# Fitting a nanobody to charged helices

How can a binder grip a surface where glutamates and arginines lie beside valines and leucines? Charged groups need partners to replace the water they lose, while hydrocarbon needs close-fitting cover. This site, formed mainly by helices of a helix-turn-helix domain protein from Pseudonocardiaceae, presents both problems.

Target: MPHSDPEIARAVEEFALSLRRARREAGEPSLRELAHRTRPRGSISTFQRAFAGSALPSWDTVDALLRAGLGQPAGQVDAVWRPRWIVVKDLLSPLGGSATSGRSAPVLSLAAATGRRWSA

Starting nanobody: DVQLVESGGGLVQPGGSLRLSCAASESLSSFHSMAWYRQGPGEQRELVAVIFSSGRTNYADSVKGRFTISRDNAKNMVYLLMSNLRPEDTAVYYCNRFVPYPWGQGTQVTVSS

This is the structural model for those sequences.
């Protein structure tokens, strides 16, 4: 299990819940509709897994889902969603090593592309 | 429905400090992660800080070293201690879960000389 740490598993599940909430707020488009809107970036199976919350989807999947699938403004995706994803990703795959390694938390966010940065 | 009420904002000079509070209507022990967000004039709401149930924290790079998020599950409170405040920290601050419930009214922080 790639999420043997309960904290990590819960963070992944919470991220998936936020995606499911965003889908509901957008009128709960079907997986087929989402796949159509995001083609060729998304598919029914990719989005099904993203909503299920058993694994963190790739950023490409999340970005496609939010922007093309659910109609989220690019500014909101960059300022809110990208940092959320990075926080969870850093729990799963710390760039500076494990939390017990004592390394500086890696910093990468879409805010760096807009002049802002997010650090773990 | 969980209700989150922010307080503690105000007018402060650059270099000053404030402590924001977030009172939850339900037990925080049932929430894995809590966060502070902010929205400056004409800007999108942005994530500022996260605290997990383990006590692990994460911060936006712009506030790291100056802001501290904490939680007191016994009091159902989340805090944001802000120090060395700058004009660019001026915003309405919102607390929420990492997975947001509907937003509260927030608390205004204004940093002005």
């Amino acid at each position: 299990m790639p999420h043997s740490d309960p904290e990590i598993a819960r963070a992944v599940e919470e991220f998936a819940l936020s995606l499911r909430r965003a889908r509901r707020e957008a009128g709960e488009p079907s997986l087929r509709e989402l796949a159509h809107r995001t083609r060729p970036r998304g598919s029914i199976s990719t989005f099904q897994r993203a909503f299920a919350g058993s694994a963190l989807p790739s950023w490409d999947t999340v970005d496609a889902l939010l922007r093309a699938g659910l109609g989220q403004p690019a500014g909101q995706v960059d300022a809110v969603w990208r940092p959320r994803w990075i926080v969870v990703k850093d729990l799963l795959s710390p760039l500076g090593g494990s939390a017990t390694s004592g390394r500086s938390a890696p910093v990468l966010s879409l805010a760096a592309a807009t002049g802002r940065r997010w650090s773990a | 429905d969980v209700q989150l009420v922010e307080s503690g904002g105000g007018l402060v000079q650059p270099g000053g400090s404030l402590r924001l509070s977030c009172a939850a209507s339900e037990s925080l022990s049932s929430f894995h992660s809590m966060a502070w967000y902010r929205q400056g004039p004409g800007e999108q709401r942005e994530l500022v800080a996260v605290i997990f149930s383990s006590g692990r924290t994460n911060y936006a790079d712009s506030v790291k070293g100056r802001f501290t998020i904490s939680r007191d599950n016994a009091k159902n409170m989340v805090y944001l201690l802000m120090s060395n405040l700058r004009p660019e920290d001026t915003a309405v601050y919102y607390c929420n879960r990492f997975v947001p419930y509907p937003w509260g009214q927030g608390t205004q922080v204004t940093v002005s000389s």

All structures and binding changes here are computed predictions, not observations. Numbering runs sequentially along each chain, without an antibody scheme. Substitutions are always in the binder, and each design is compared with the parent, the best design so far.

## 1. Position 32

Problem: What does asparagine in place of His32, in CDR1, do to the interaction?

Solution: It is predicted to tighten it. Histidine rests against target Arg10 and Glu14. Asparagine keeps those contacts and hydrogen-bonds to Arg10 and the Glu7 backbone. The binder shifts, and its Ser53 and Ser54 gain bonds to Glu7, probably outweighing a lost bond to target Arg84. This becomes the parent.

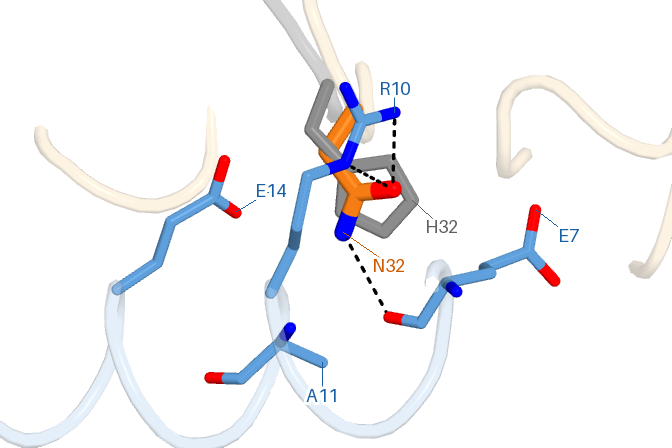
Asparagine (orange, new) in place of His32 (gray, old), with target Glu7, Arg10 and Glu14 (blue). Throughout, dashed lines are the polar contacts of just the one model drawn; the text goes by what most predictions agree on, which may be fewer bonds.

## 2. Position 54

Problem: Would asparagine in place of Ser54, in CDR2, hurt binding?

Solution: Yes, it is predicted to hurt. Serine bonds to target Glu7 through both backbone and hydroxyl, whereas asparagine merely touches it. The binder moves and loses its Arg56 salt bridge to Glu7, suggesting little room for a longer side chain.

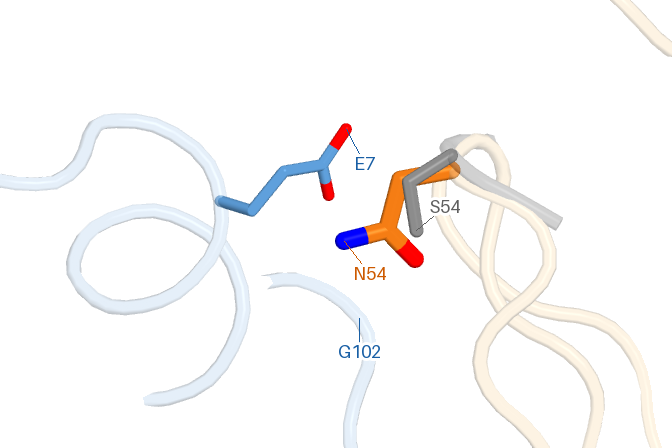
Asparagine in place of Ser54, with target Glu7.

## 3. Positions 54 and 58

Problem: Say we introduce glutamate in place of Ser54 and leucine in place of Asn58. Gain, loss or no change?

Solution: A large predicted loss, with no reliable placement of the binder. Glutamate may repel target Glu7, serine's former partner, but the change beside target Val87 could also contribute.

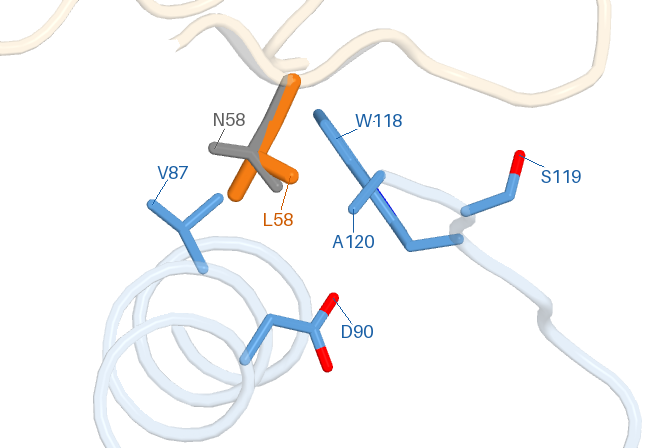
Leucine in place of Asn58, laid onto the parent's pose, with target Val87 and Asp90.

## 4. Positions 56 and 58

Problem: With serine in place of Arg56 and tyrosine in place of Asn58, is the binder stronger or weaker?

Solution: Weaker, by prediction. Salt bridges to target Asp5 and Glu7 give way to a hydrogen bond with Glu7. Tyrosine reaches beyond target Val87 to Leu91, but the binder shifts and its Ser53 releases Glu7. Either substitution could be responsible.

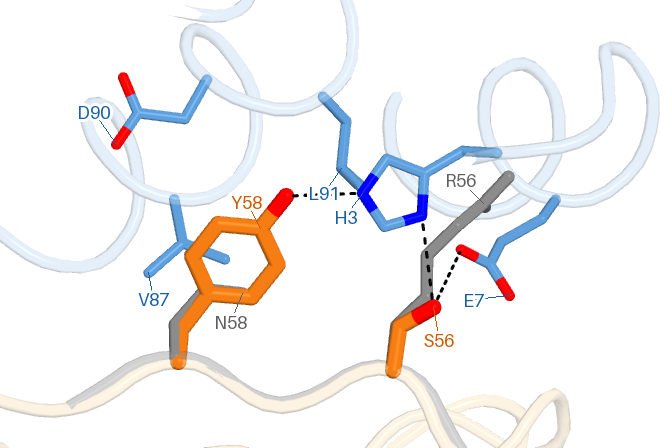
Serine in place of Arg56 and tyrosine in place of Asn58, with the old binder laid onto the new pose near target Glu7, Val87 and Leu91.

## 5. Position 52

Problem: What does isoleucine in place of Phe52, in CDR2, do to the interaction?

Solution: It is predicted to loosen it greatly, leaving no dependable pose. Phenylalanine spans target Glu7, Val87 and Leu91. A smaller, branched side chain probably cannot cover the same ground.

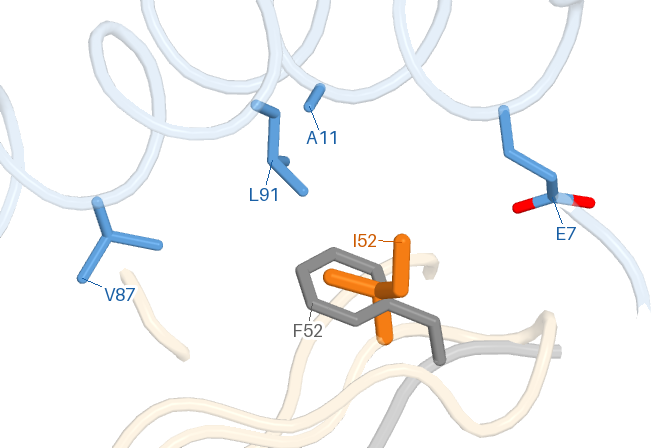
Isoleucine in place of Phe52, with target Glu7, Val87 and Leu91.

## 6. Position 58

Problem: Would leucine in place of Asn58 hurt on its own?

Solution: Yes, predicted binding suffers. Leucine keeps the contact with target Val87 and adds Leu108, but the binder moves, and its Ser53 and Ser54 lose bonds to target Glu7. The milder loss here suggests that Glu54 added to the damage in design 3.

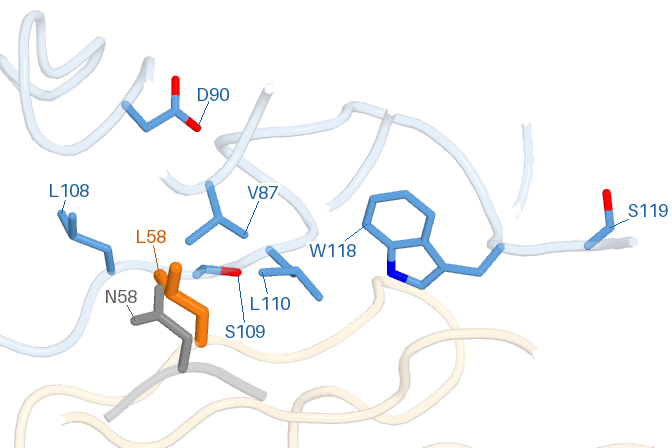
Leucine in place of Asn58, with target Val87, Asp90 and Leu108.

## 7. Positions 52 and 58

Problem: Suppose we put arginine in place of Phe52 and tyrosine in place of Asn58. Gain, loss or neither?

Solution: A large predicted loss, and no trustworthy pose. Arginine would bring charge to target Val87 and Leu91, where the ring lay. That is a plausible cause, though tyrosine's share is unknown.

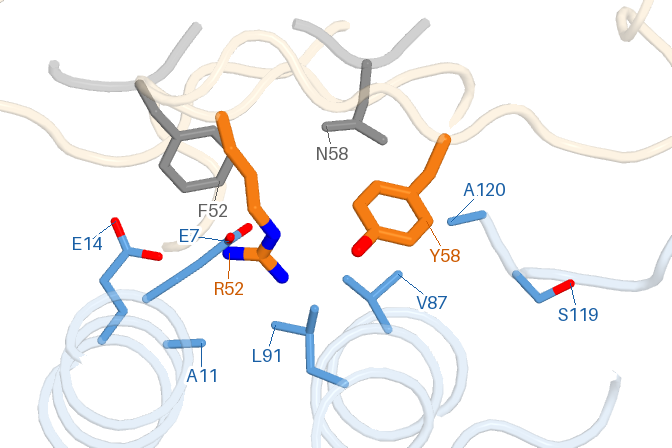
Arginine in place of Phe52 and tyrosine in place of Asn58, with target Glu7, Val87 and Leu91.

## 8. Position 59

Problem: Does arginine in place of Tyr59, in CDR2, make a stronger binder or a weaker one?

Solution: Neither; predicted binding is about equal. Tyrosine only grazes target Trp118. Arginine makes a backbone-to-backbone bond with target Leu110, and binder Asn58 bonds to target Asp90. These additions bring no clear benefit, and the parent stays.

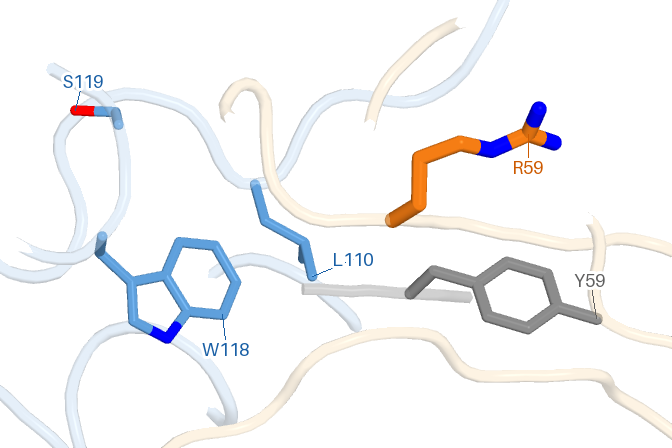
Arginine in place of Tyr59, with target Leu110 and Trp118.

## 9. Position 32

Problem: What does glycine in place of Asn32 do to the interaction?

Solution: It loosens the modelled interaction. Without the amide, the bonds to target Glu7 and Arg10 vanish. The binder shifts, and its Ser53 and Ser54 lose bonds to Glu7. A new bond from binder Ser33 to target Glu14 apparently cannot compensate.

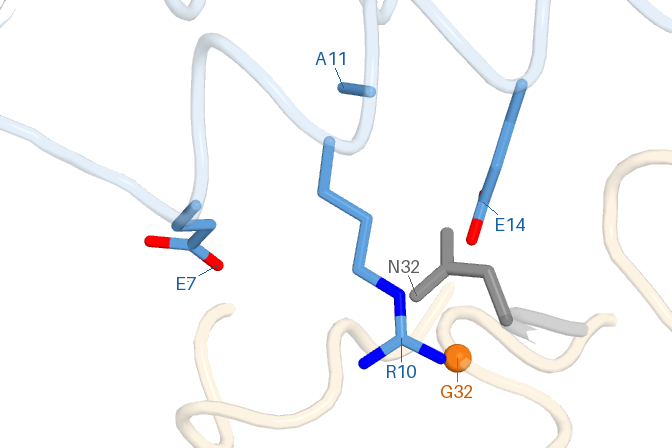
Glycine in place of Asn32, with target Glu7, Arg10 and Glu14.

## 10. Position 32

Problem: Would tyrosine in place of Asn32 hurt binding?

Solution: Yes, severely, according to the prediction, and no convincing pose emerges. The large ring probably cannot fit where the amide bonds to target Glu7 and Arg10.

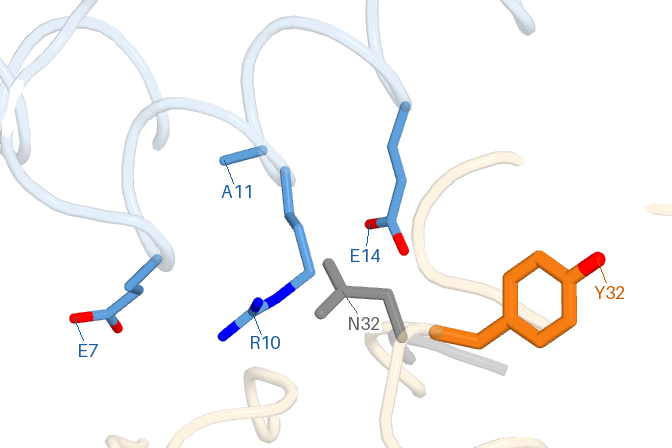
Tyrosine in place of Asn32, with target Glu7, Arg10 and Glu14.

## 11. Positions 52 and 59

Problem: Say we introduce tyrosine in place of Phe52 and threonine in place of Tyr59. Gain, loss or no change?

Solution: A predicted loss. The ring at 52 still covers target Glu7, Val87 and Leu91, and position 59 still brushes Trp118. However, binder Ser53 loses its bonds to Glu7. The added hydroxyl at 52 may disturb them, but neither substitution is tested alone.

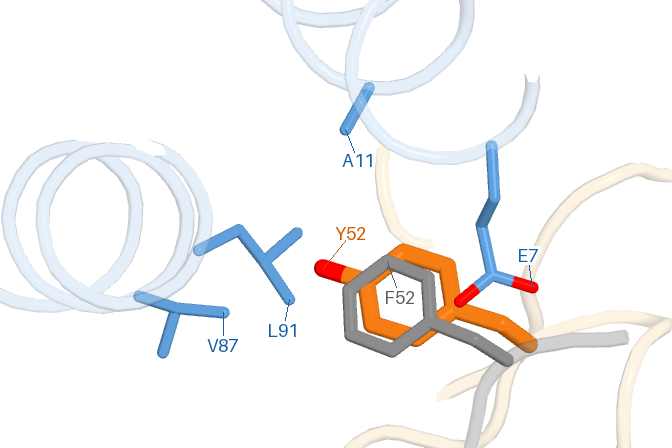
Tyrosine in place of Phe52, with target Glu7, Val87 and Leu91.

## 12. Position 98

Problem: With leucine in place of Phe98, in CDR3, is the binder stronger or weaker?

Solution: Stronger, by prediction. Phenylalanine lies against target Arg84 and Val88. Leucine gives up Val88 but adds a backbone bond to Arg84. Binder Tyr37 also bonds to Arg84, and binder Asp61 to the target's Arg117 backbone. The smaller side chain may allow a closer fit. This becomes the parent.

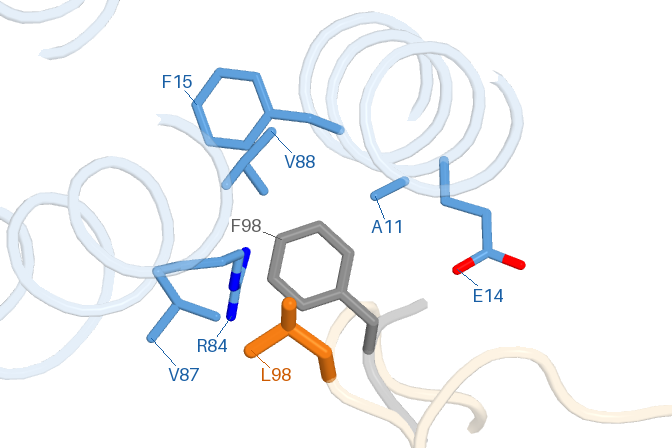
Leucine in place of Phe98, with target Arg84, Val87 and Val88.

## 13. Positions 32 and 53

Problem: What do arginine in place of Asn32 and asparagine in place of Ser53 do to the interaction?

Solution: They are predicted to loosen it sharply, leaving the pose uncertain. Both original residues bond to target Glu7. Arginine at 32 could crowd and repel target Arg10, though the two effects cannot be separated.

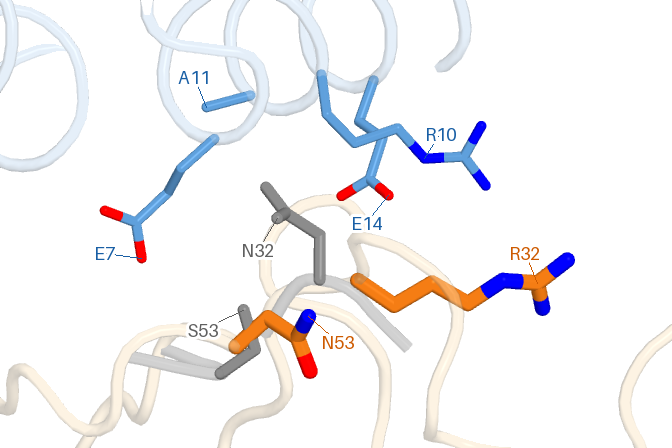
Arginine in place of Asn32 and asparagine in place of Ser53, with target Glu7 and Arg10.

## 14. Positions 30 and 53

Problem: Would asparagine in place of Ser30, in CDR1, and arginine in place of Ser53, in CDR2, hurt binding?

Solution: No, they are expected to help. Position 30 has no lasting target contact either way, while position 53 now bonds to target Glu7 through its backbone instead of its side chain. Binder Asn58 gains a bond to target Asp90 and Leu98 reaches Val87, but Tyr37 and Arg56 lose contact with target Arg84 and Leu91, respectively. These trades do not clearly explain the gain. Both substitutions enter the parent.

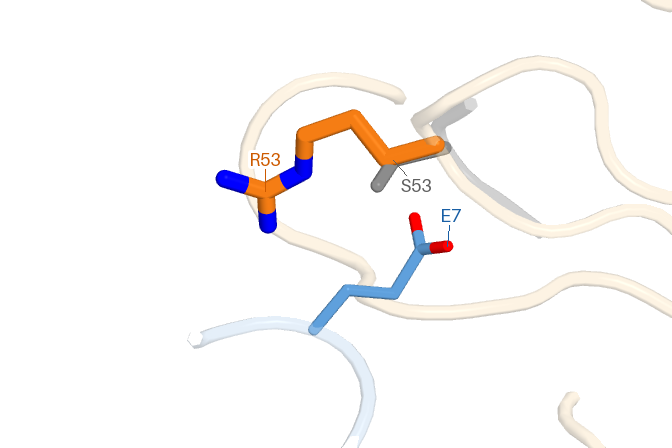
Arginine in place of Ser53, with target Glu7.

## 15. Position 97

Problem: Suppose we put glutamine in place of Arg97, in CDR3. Gain, loss or neither?

Solution: A predicted gain. Arg97 sits near target Arg21, so neutral glutamine probably relieves repulsion, despite making no persistent contact itself. Binder Asn30 gains a backbone bond to target Arg10, while Leu98 loses its bond to target Arg84. This becomes the parent.

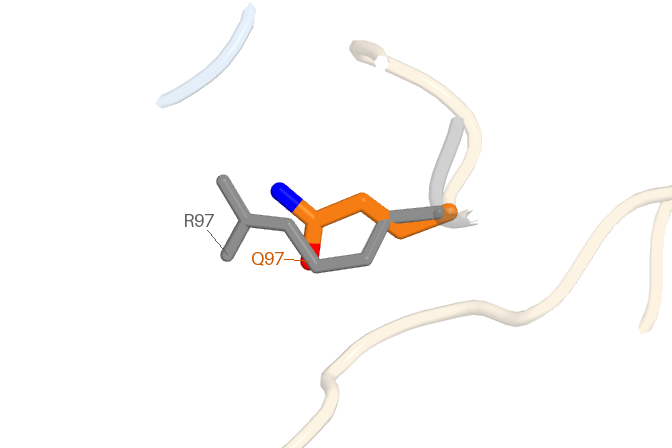
Glutamine in place of Arg97, with the old binder laid onto the new pose and no target residue close enough to draw.

## 16. Position 100

Problem: Does arginine in place of Pro100, in CDR3, make a stronger binder or a weaker one?

Solution: A weaker one, by prediction. Proline rests on target Arg84 and bonds to Arg21 through its backbone. Arginine keeps neither contact, perhaps because like charges repel or the loop loses rigidity. The binder shifts, and although Leu98 and Val99 gain contacts with Arg84, Asn30 loses its bond to target Arg10.

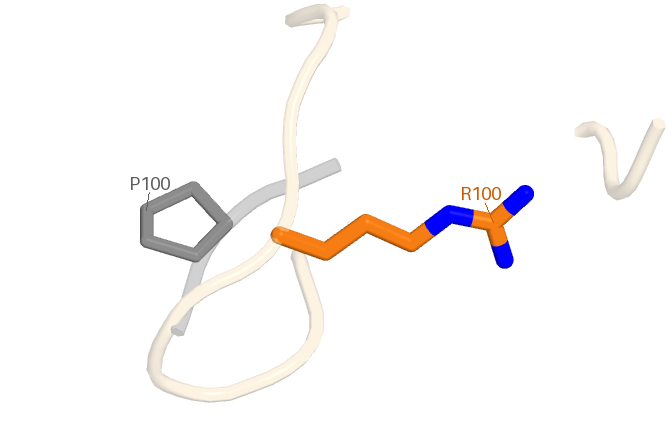
Arginine in place of Pro100, with the old binder laid onto the new pose and no target residue close enough to draw.

## What this target wants

Design 15 is the best overall, carrying Asn30, Asn32, Arg53, Gln97 and Leu98. Its modelled interface is confident, and its predicted binding is far better than the start's.

Final nanobody: DVQLVESGGGLVQPGGSLRLSCAASESLSNFNSMAWYRQGPGEQRELVAVIFRSGRTNYADSVKGRFTISRDNAKNMVYLLMSNLRPEDTAVYYCNQLVPYPWGQGTQVTVSS

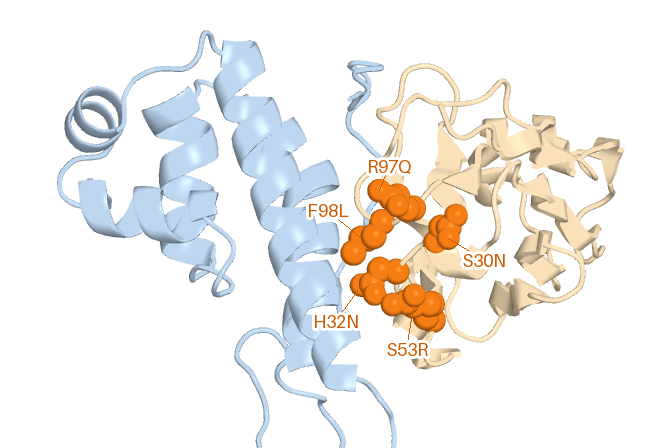
The final complex, with the target pale blue, the binder pale orange and side chains that differ from the start as orange spheres.

The predictions favor a network of hydrogen bonds around target Glu7, supplied by a compact amide at binder position 32, the backbone at 53 and serine at 54. They favor phenylalanine at 52 over target Val87 and Leu91, and asparagine at 58 beside target Asp90. Arg56 is best retained, though it is never changed alone. In CDR3, they favor leucine at 98 and proline at 100 against target Arg84, with neutral glutamine at 97.

They disfavor glycine or bulk at 32, longer side chains at 54, losing the ring at 52, and extra hydrophobic contact at 58 that costs bonds to Glu7. Positive charge at 97 or 100, near the target's arginines, also fares poorly, although Arg53 is tolerated close to target Arg10.